# A nanobody against the ribonuclease P protein

The starting design is a nanobody (VHH) modelled with all three CDR loops against its target, the protein component of ribonuclease P from Pseudomonadota. All structures and effects described here come from computation, not from experiment.

Target sequence: MTATGPFRRRQRLLDGTDFRRVFQQSDPPRSSDAYLTLLARPDNGLGWPRIGLAIGRKVTLRAVGRNRIKRLARESFRAEQAALPPLDVVVLARPAAAAADNATLWASLARNWKRLRQRCGQSSSSPSESTATS

Starting design: QVQLQESGGGSVQPGGSLTLSCAASGYTDEIFIMGWFRQAPGKENEGVAAILIDDGRTTYADSVKGRFTISRDNAKDTVYLRMNSLKPEDTAIYYCASYIHDLDTGEVYRYWGQGTQVTVSS

Predicted complex (target, then binder):
């Protein structure tokens, strides 16, 4: 027993993404490829990122297939969350994701996280650079 | 493309109840979220509630939790907002919104209804 981290907070991040805040934006930051689409709400006011999954039967009719994509997305988010700014993200899938193997989906997720970081946080490029040139 | 038709708005006394409905038509197969927004006079648009179409998960604004319930009838492509314990601050035009994920391009689109007025006053 003992030594359980903040497991309940993590589960809320996976299930508790506030979809309305992501979709209230007129043009949410987005990253998409042949497999996945990620939509974000930057500056979520929490100090840490959250993930929501919207992977439906139109991607595949097989529940095991949808659950595989969801598991990979959650695992990939867990691996990326220290590098992500405090954003809420919704992950959608396209039908090609159901046919793709795990390595392909992992690469797609990693690519989409990188692009989303670039669009949302400028965490690797400081906002002070743009204000210094006025 | 999607068309949304709201109904069920009206006037009610504080503490009363109303149920709004939103029927979707057109390209409804690619809708992945439907939800309700509201705009009170002189205020910004506020997201009230949303439901994920395929698994039924819901989210609510803090101001309406415990009083409002969003639900869906999959057979009719219709979502409902049951509003209990209504307060004057709930007075607003309520808009249905739907979000489409175009599975061929990866684009996401938002469609709005025309709005329905809810007025809570004594």

Residues are numbered sequentially along each chain, not by an antibody scheme. Binder F32, I33, L52, R57, T59 and Y99 gather around the target's helical F19 and F23. In CDR3, H101 lies against target T37 and L92, E107 forms a salt bridge with target R30, and R110 hydrogen-bonds to the target backbone. Each mutant is made from, and compared with, the best design so far, called the parent sequence.

## 1. T105G

T105G in CDR3 greatly reduces predicted binding. Both threonine and glycine only graze target R94, so the contacts do not explain the loss. Glycine may loosen a turn whose neighboring residues make backbone hydrogen bonds to the target.

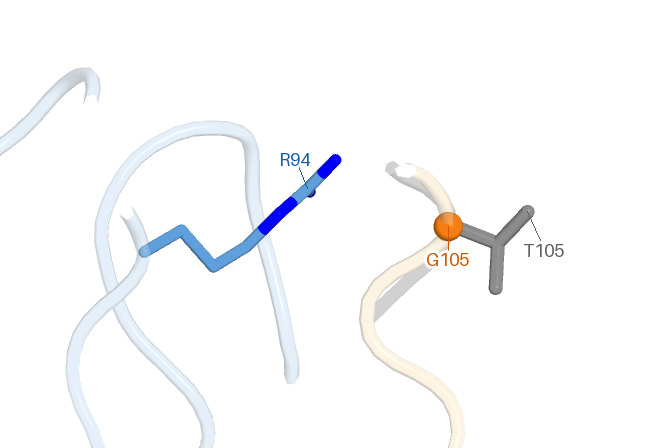
T105G beside target R94, with the old side chain in gray, the new residue in orange and the target in blue. In every panel, a dashed line is a polar contact in that particular model; the text follows the consensus of the predictions, so the two can differ.

## 2. E30Q, H101Q, L103Q

With E30Q, H101Q and L103Q together, the modelled interface deteriorates sharply. Binder Q101 keeps the hydrogen bond to target T37 and the contact with L92, but lacks the histidine ring's packing against T37 and A93. Binder Q103 stays on target P95 but loses the backbone hydrogen bond to R94, while position 30 remains marginal to target K58. The CDR3 losses are plausible causes, though no mutation is isolated.

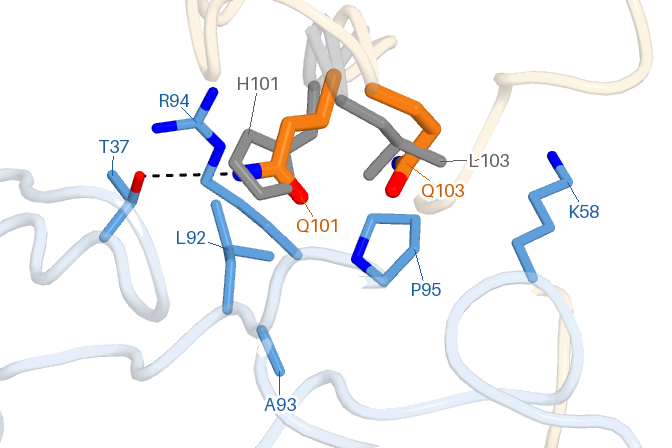
H101Q and L103Q with target T37, K58, L92, A93, R94 and P95.

## 3. L52S, T105P, R110K

The combination of L52S, T105P and R110K is computed to be highly unfavorable. In the parent sequence, L52 rests on target F19 and A54, T105 skims target R94, and R110 bonds to the backbone of target F23 and Q24. The mutant cannot be placed reliably on the target, so its contacts are unknown. Serine may remove useful hydrophobic bulk, or proline may distort CDR3.

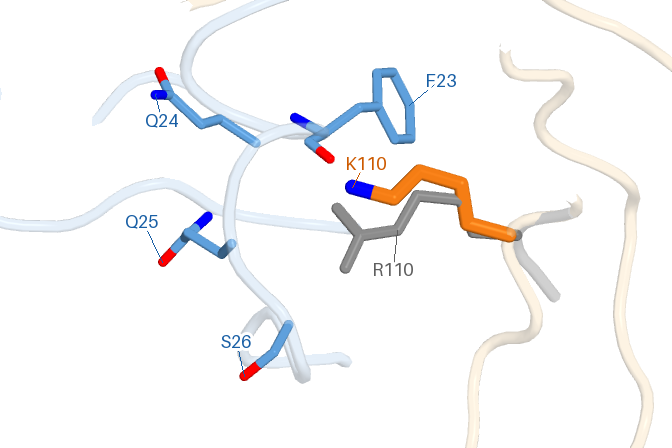
R110K laid onto the parent's pose, beside target F23, Q24, Q25 and S26.

## 4. R57F, Y99M, L103Y

The mutant carrying R57F, Y99M and L103Y is predicted to bind more tightly and becomes the parent sequence. Binder Y103 keeps leucine's contacts with target R94 and P95, and its larger ring also reaches K58. Binder M99 still lies against target F23, without tyrosine's hydrogen bond. Binder F57 gives up arginine's contacts with target F19 and L53 and has no consistent partner in this model.

Elsewhere, binder D55 gains a salt bridge to target K70, binder H101 meets target R94, and target F23 trades contact with binder F32 for F37. Binder R110 loses its bond to target Q24. The gain cannot be assigned to any one mutation.

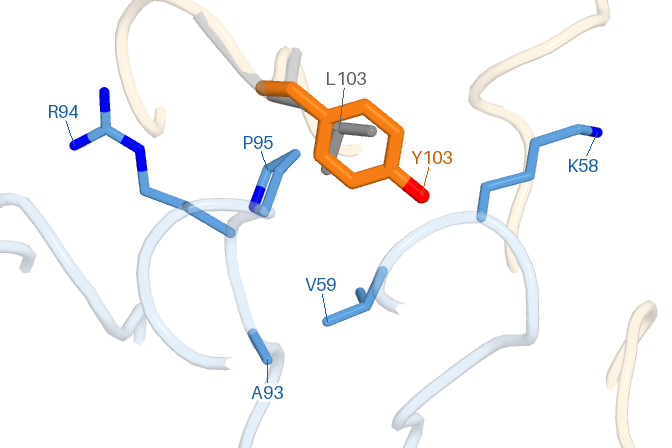
L103Y with target K58, V59, A93, R94 and P95.

## 5. R110Y

R110Y has a strongly negative predicted effect. The parent's arginine hydrogen-bonds to the backbone of target F23 and Q25 and lies against F23 and S26. Tyrosine keeps both bonds and touches target F23, Q25 and P28, so contacts alone do not account for the drop. A flexible, positively charged side chain may suit the backbone carbonyls at this helix end better than a rigid, neutral ring.

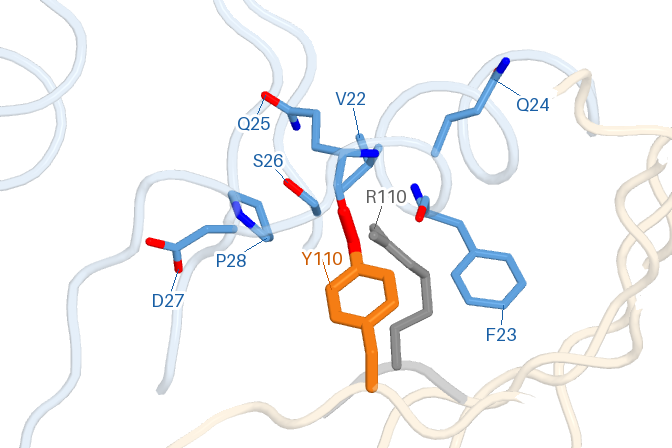
R110Y with the target stretch from V22 to P28.

## 6. R110D

Predicted binding is reduced by R110D. The short aspartate scarcely reaches target F23 and Q25 and makes none of arginine's hydrogen bonds, as expected of a carboxylate facing carbonyls. Binder framework residues N45 and G47 also lose their backbone bonds to target Q24 and R20, respectively.

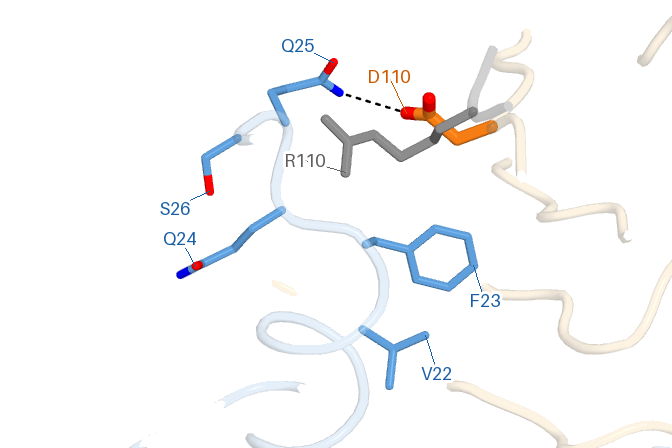
R110D with the target stretch from V22 to S26.

## 7. T59Q

The modelled interface improves with T59Q in CDR2, and the mutation is carried forward. In the parent, threonine only brushes target T17 and R20. Glutamine hydrogen-bonds to the backbone of target F19 and settles against F19 and R20, suggesting that its extra length brings a polar group within reach of the helix. Binder L52, V108 and R110 also gain contacts with target A54, R30 and Q24, respectively, while binder Y60 loses a backbone bond to target R20.

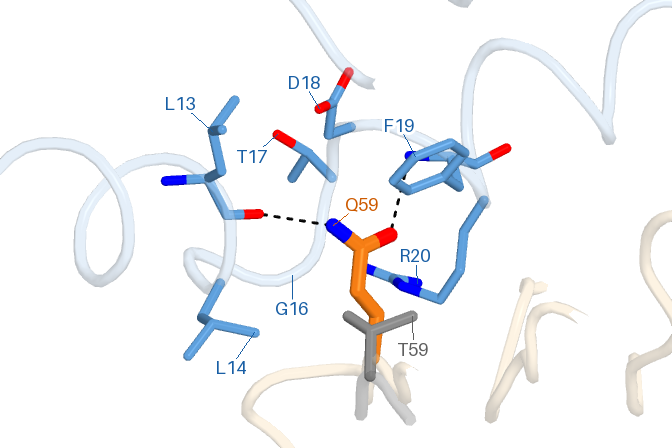
T59Q with target L13, L14 and G16 to R20.

## 8. D29T, F57Y, Y103K

D29T, F57Y and Y103K leave predicted binding essentially unchanged, and the parent sequence is kept. Binder T29 loses aspartate's salt bridge to target K58. Binder F57, which in this parent touches target R10, L14 and F19, retains only F19 as tyrosine. Binder K103 loses contact with target K58 but keeps R94 and P95. The lost contacts may matter little, although opposing effects could be cancelling.

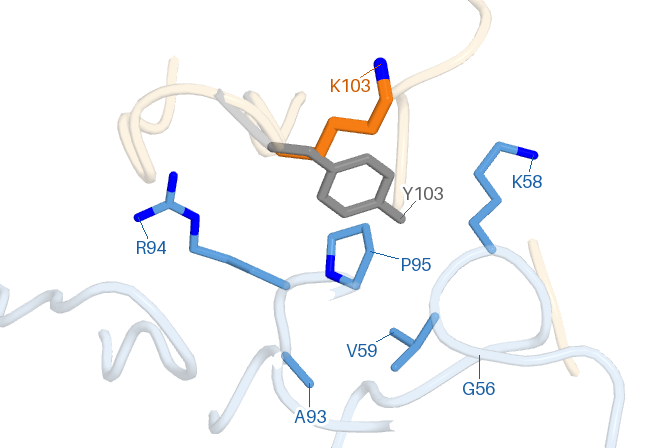
Y103K with target G56, K58, V59, A93, R94 and P95.

## 9. D55G, H101Y, Y103G

Combining D55G, H101Y and Y103G gives a mutant predicted to bind far more weakly. Binder G103 keeps the backbone bond to target R94 but has no side chain to cover K58 and P95. Binder G55 loses a faint contact with target K70, and binder Y101 adds target A93 to histidine's partners. The nanobody also shifts, gaining contacts through CDR1 and losing those from binder D54 to target R57 and binder V108 to target R30. More flexible loops and a bulkier residue at 101 could both contribute.

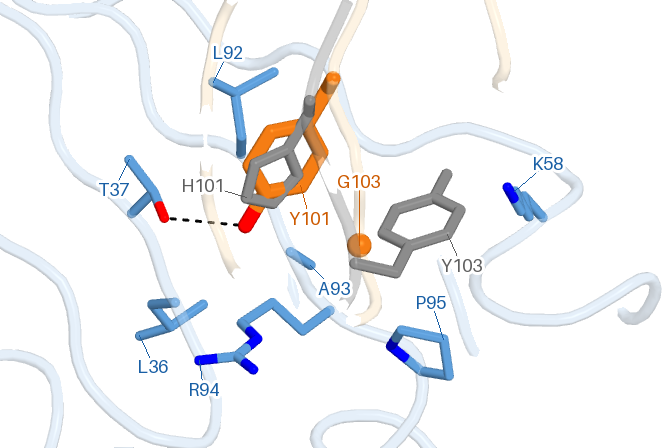
H101Y and Y103G with target T37, K58 and L92 to P95.

## 10. F32Y

F32Y in CDR1 is computed to be unfavorable. Either ring rests on target L92, so the contacts show no cause. One possibility is that the added hydroxyl enters nonpolar surroundings without finding a hydrogen-bond partner.

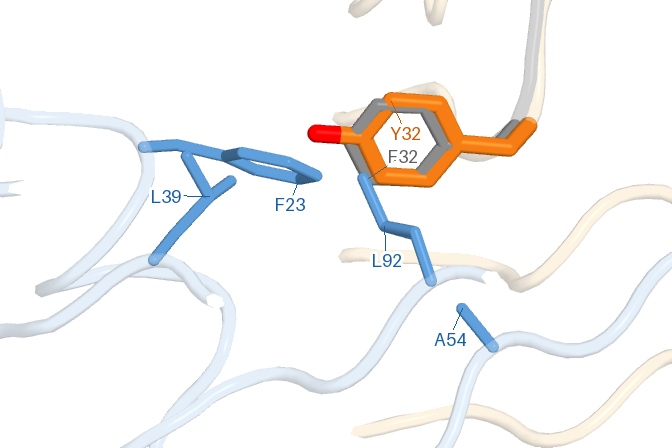
F32Y with target F23, L39, A54 and L92.

## 11. R110K

On its own, R110K has a neutral predicted effect, and the parent keeps arginine. Lysine reproduces the hydrogen bonds to the backbone of target F23, Q24 and Q25 and the packing against F23, losing only S26. Alongside the tyrosine and aspartate results, this suggests that the position needs a long, positively charged donor. It also makes R110K an unlikely cause of the drop in mutant 3, though that parent differed.

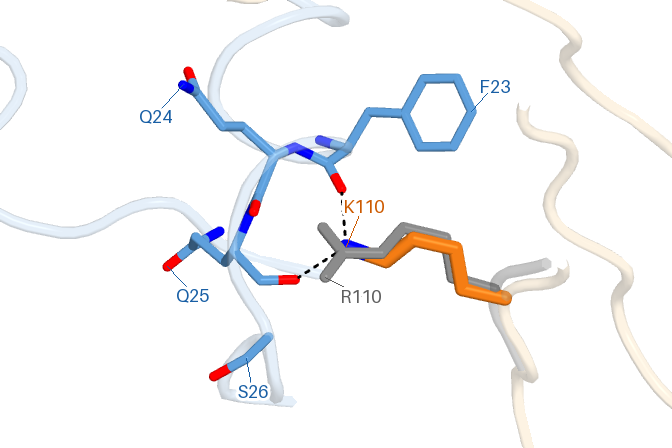
R110K with target F23, Q24, Q25 and S26.

## 12. F32W

F32W improves predicted binding and joins the parent sequence. Where phenylalanine touches only target L92, tryptophan spans target F19, L39, A54, V90 and L92, although binder L52 loses its own contact with target A54. The indole appears to fill a hydrophobic hollow between the target's helix and strands. That would fit the F32Y result too, since tyrosine adds polarity without reaching new partners.

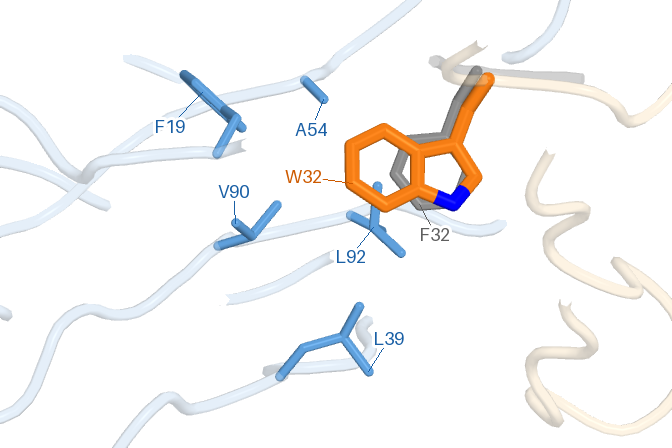
F32W with target F19, L39, A54, V90 and L92.

## 13. I33P, S98Y, V108F

The predicted effect of I33P, S98Y and V108F is strongly negative. In the parent, I33 lies against target F23, S98 is at the edge of that same ring, and V108 sits on target R30 and L39. No dependable arrangement of the mutant complex emerges, so new contacts cannot be described. Proline could disturb the binder's backbone, and either aromatic ring could crowd its surroundings.

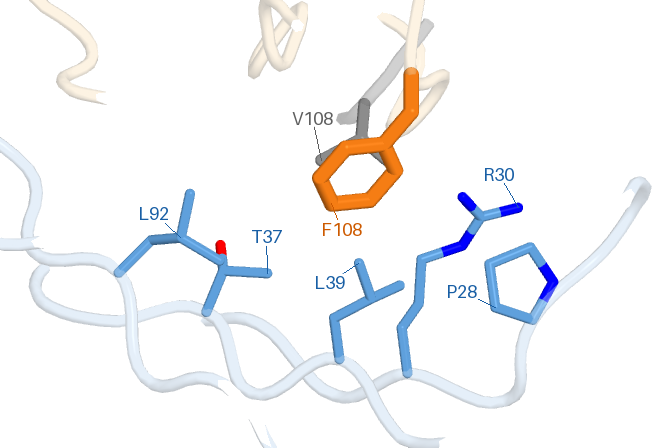
V108F with target P28, R30, T37, L39 and L92.

## 14. H101Y

With H101Y alone, the modelled interface deteriorates. Tyrosine keeps the hydrogen bond to target T37 and the packing against T37, L92 and A93, and adds R94. The only loss is some way off, between binder Q59 and target R20, so the local contacts leave the result unexplained. Histidine's compact ring may simply fit better, which could also account for part of the drop in mutant 9.

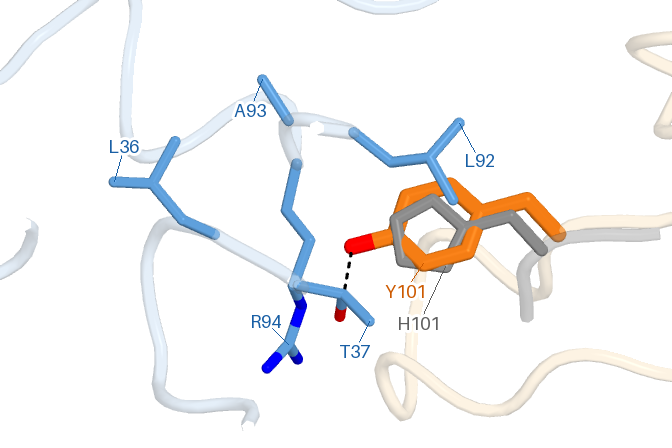
H101Y with target L36, T37, L92, A93 and R94.

## 15. F57L

Predicted binding is about the same after F57L, so phenylalanine stays. Both side chains lie against target F19, suggesting that this contact does not require an aromatic ring. Binder G106 moves its backbone bond from target T37 to R30, and binder D29 loses its salt bridge to target K58.

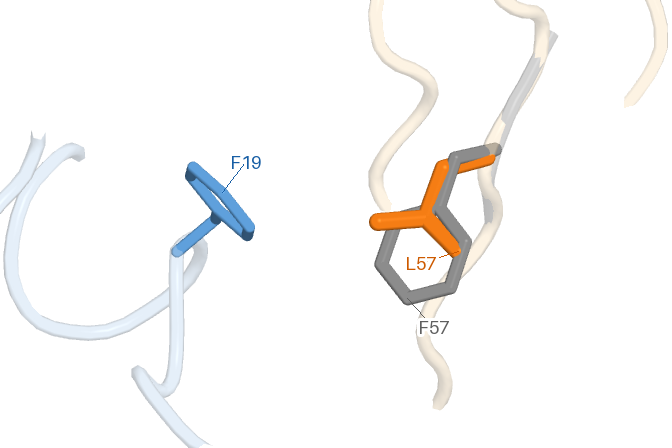
F57L beside target F19.

## The final design and what the target wants

The best design is mutant 12, which carries F32W, R57F, T59Q, Y99M and L103Y. Its predicted binding is much improved over the start, and its interface is modelled with confidence.

Final design: QVQLQESGGGSVQPGGSLTLSCAASGYTDEIWIMGWFRQAPGKENEGVAAILIDDGFTQYADSVKGRFTISRDNAKDTVYLRMNSLKPEDTAIYYCASMIHDYDTGEVYRYWGQGTQVTVSS

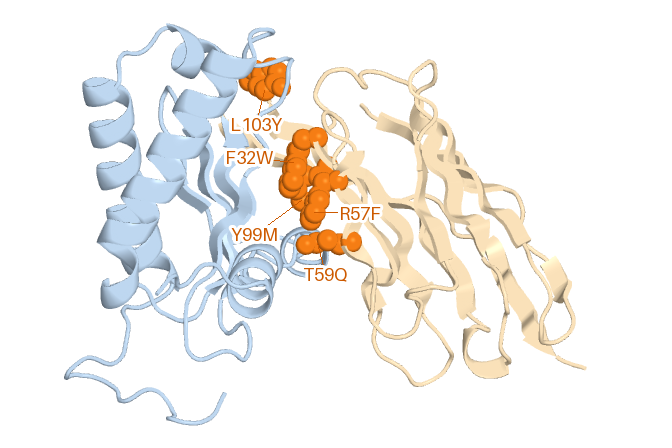
The final complex, with the target in pale blue, the binder in pale orange and the side chains that differ from the start as orange spheres.

The predictions favor a binder that covers the target's hydrophobic patch. Tryptophan at binder position 32 reaches from target F19 across L39, A54, V90 and L92. Binder L52 and a nonpolar residue at 57 also cover target F19, while binder I33, F37, A97 and M99 surround target F23.

Around this patch, the predictions favor long polar side chains that reach the target backbone: glutamine at binder 59 for target T17 and F19, and arginine or lysine at binder 110 for target F23 to Q25. In CDR3 they favor histidine at 101 against target T37 and L92, threonine over glycine at 105, and probably a residue at 103 that covers target P95 while preserving the backbone bond to R94. The salt bridge from binder D29 to target K58 appears dispensable.

The changes to avoid are tyrosine at binder 32, 101 or 110, aspartate at 110 and glycine at 105. Prolines and other new loop glycines are suspect, but appear only in combinations. Extra contacts alone do not ensure better predicted binding: the side chain also has to suit the shape and polarity of its site.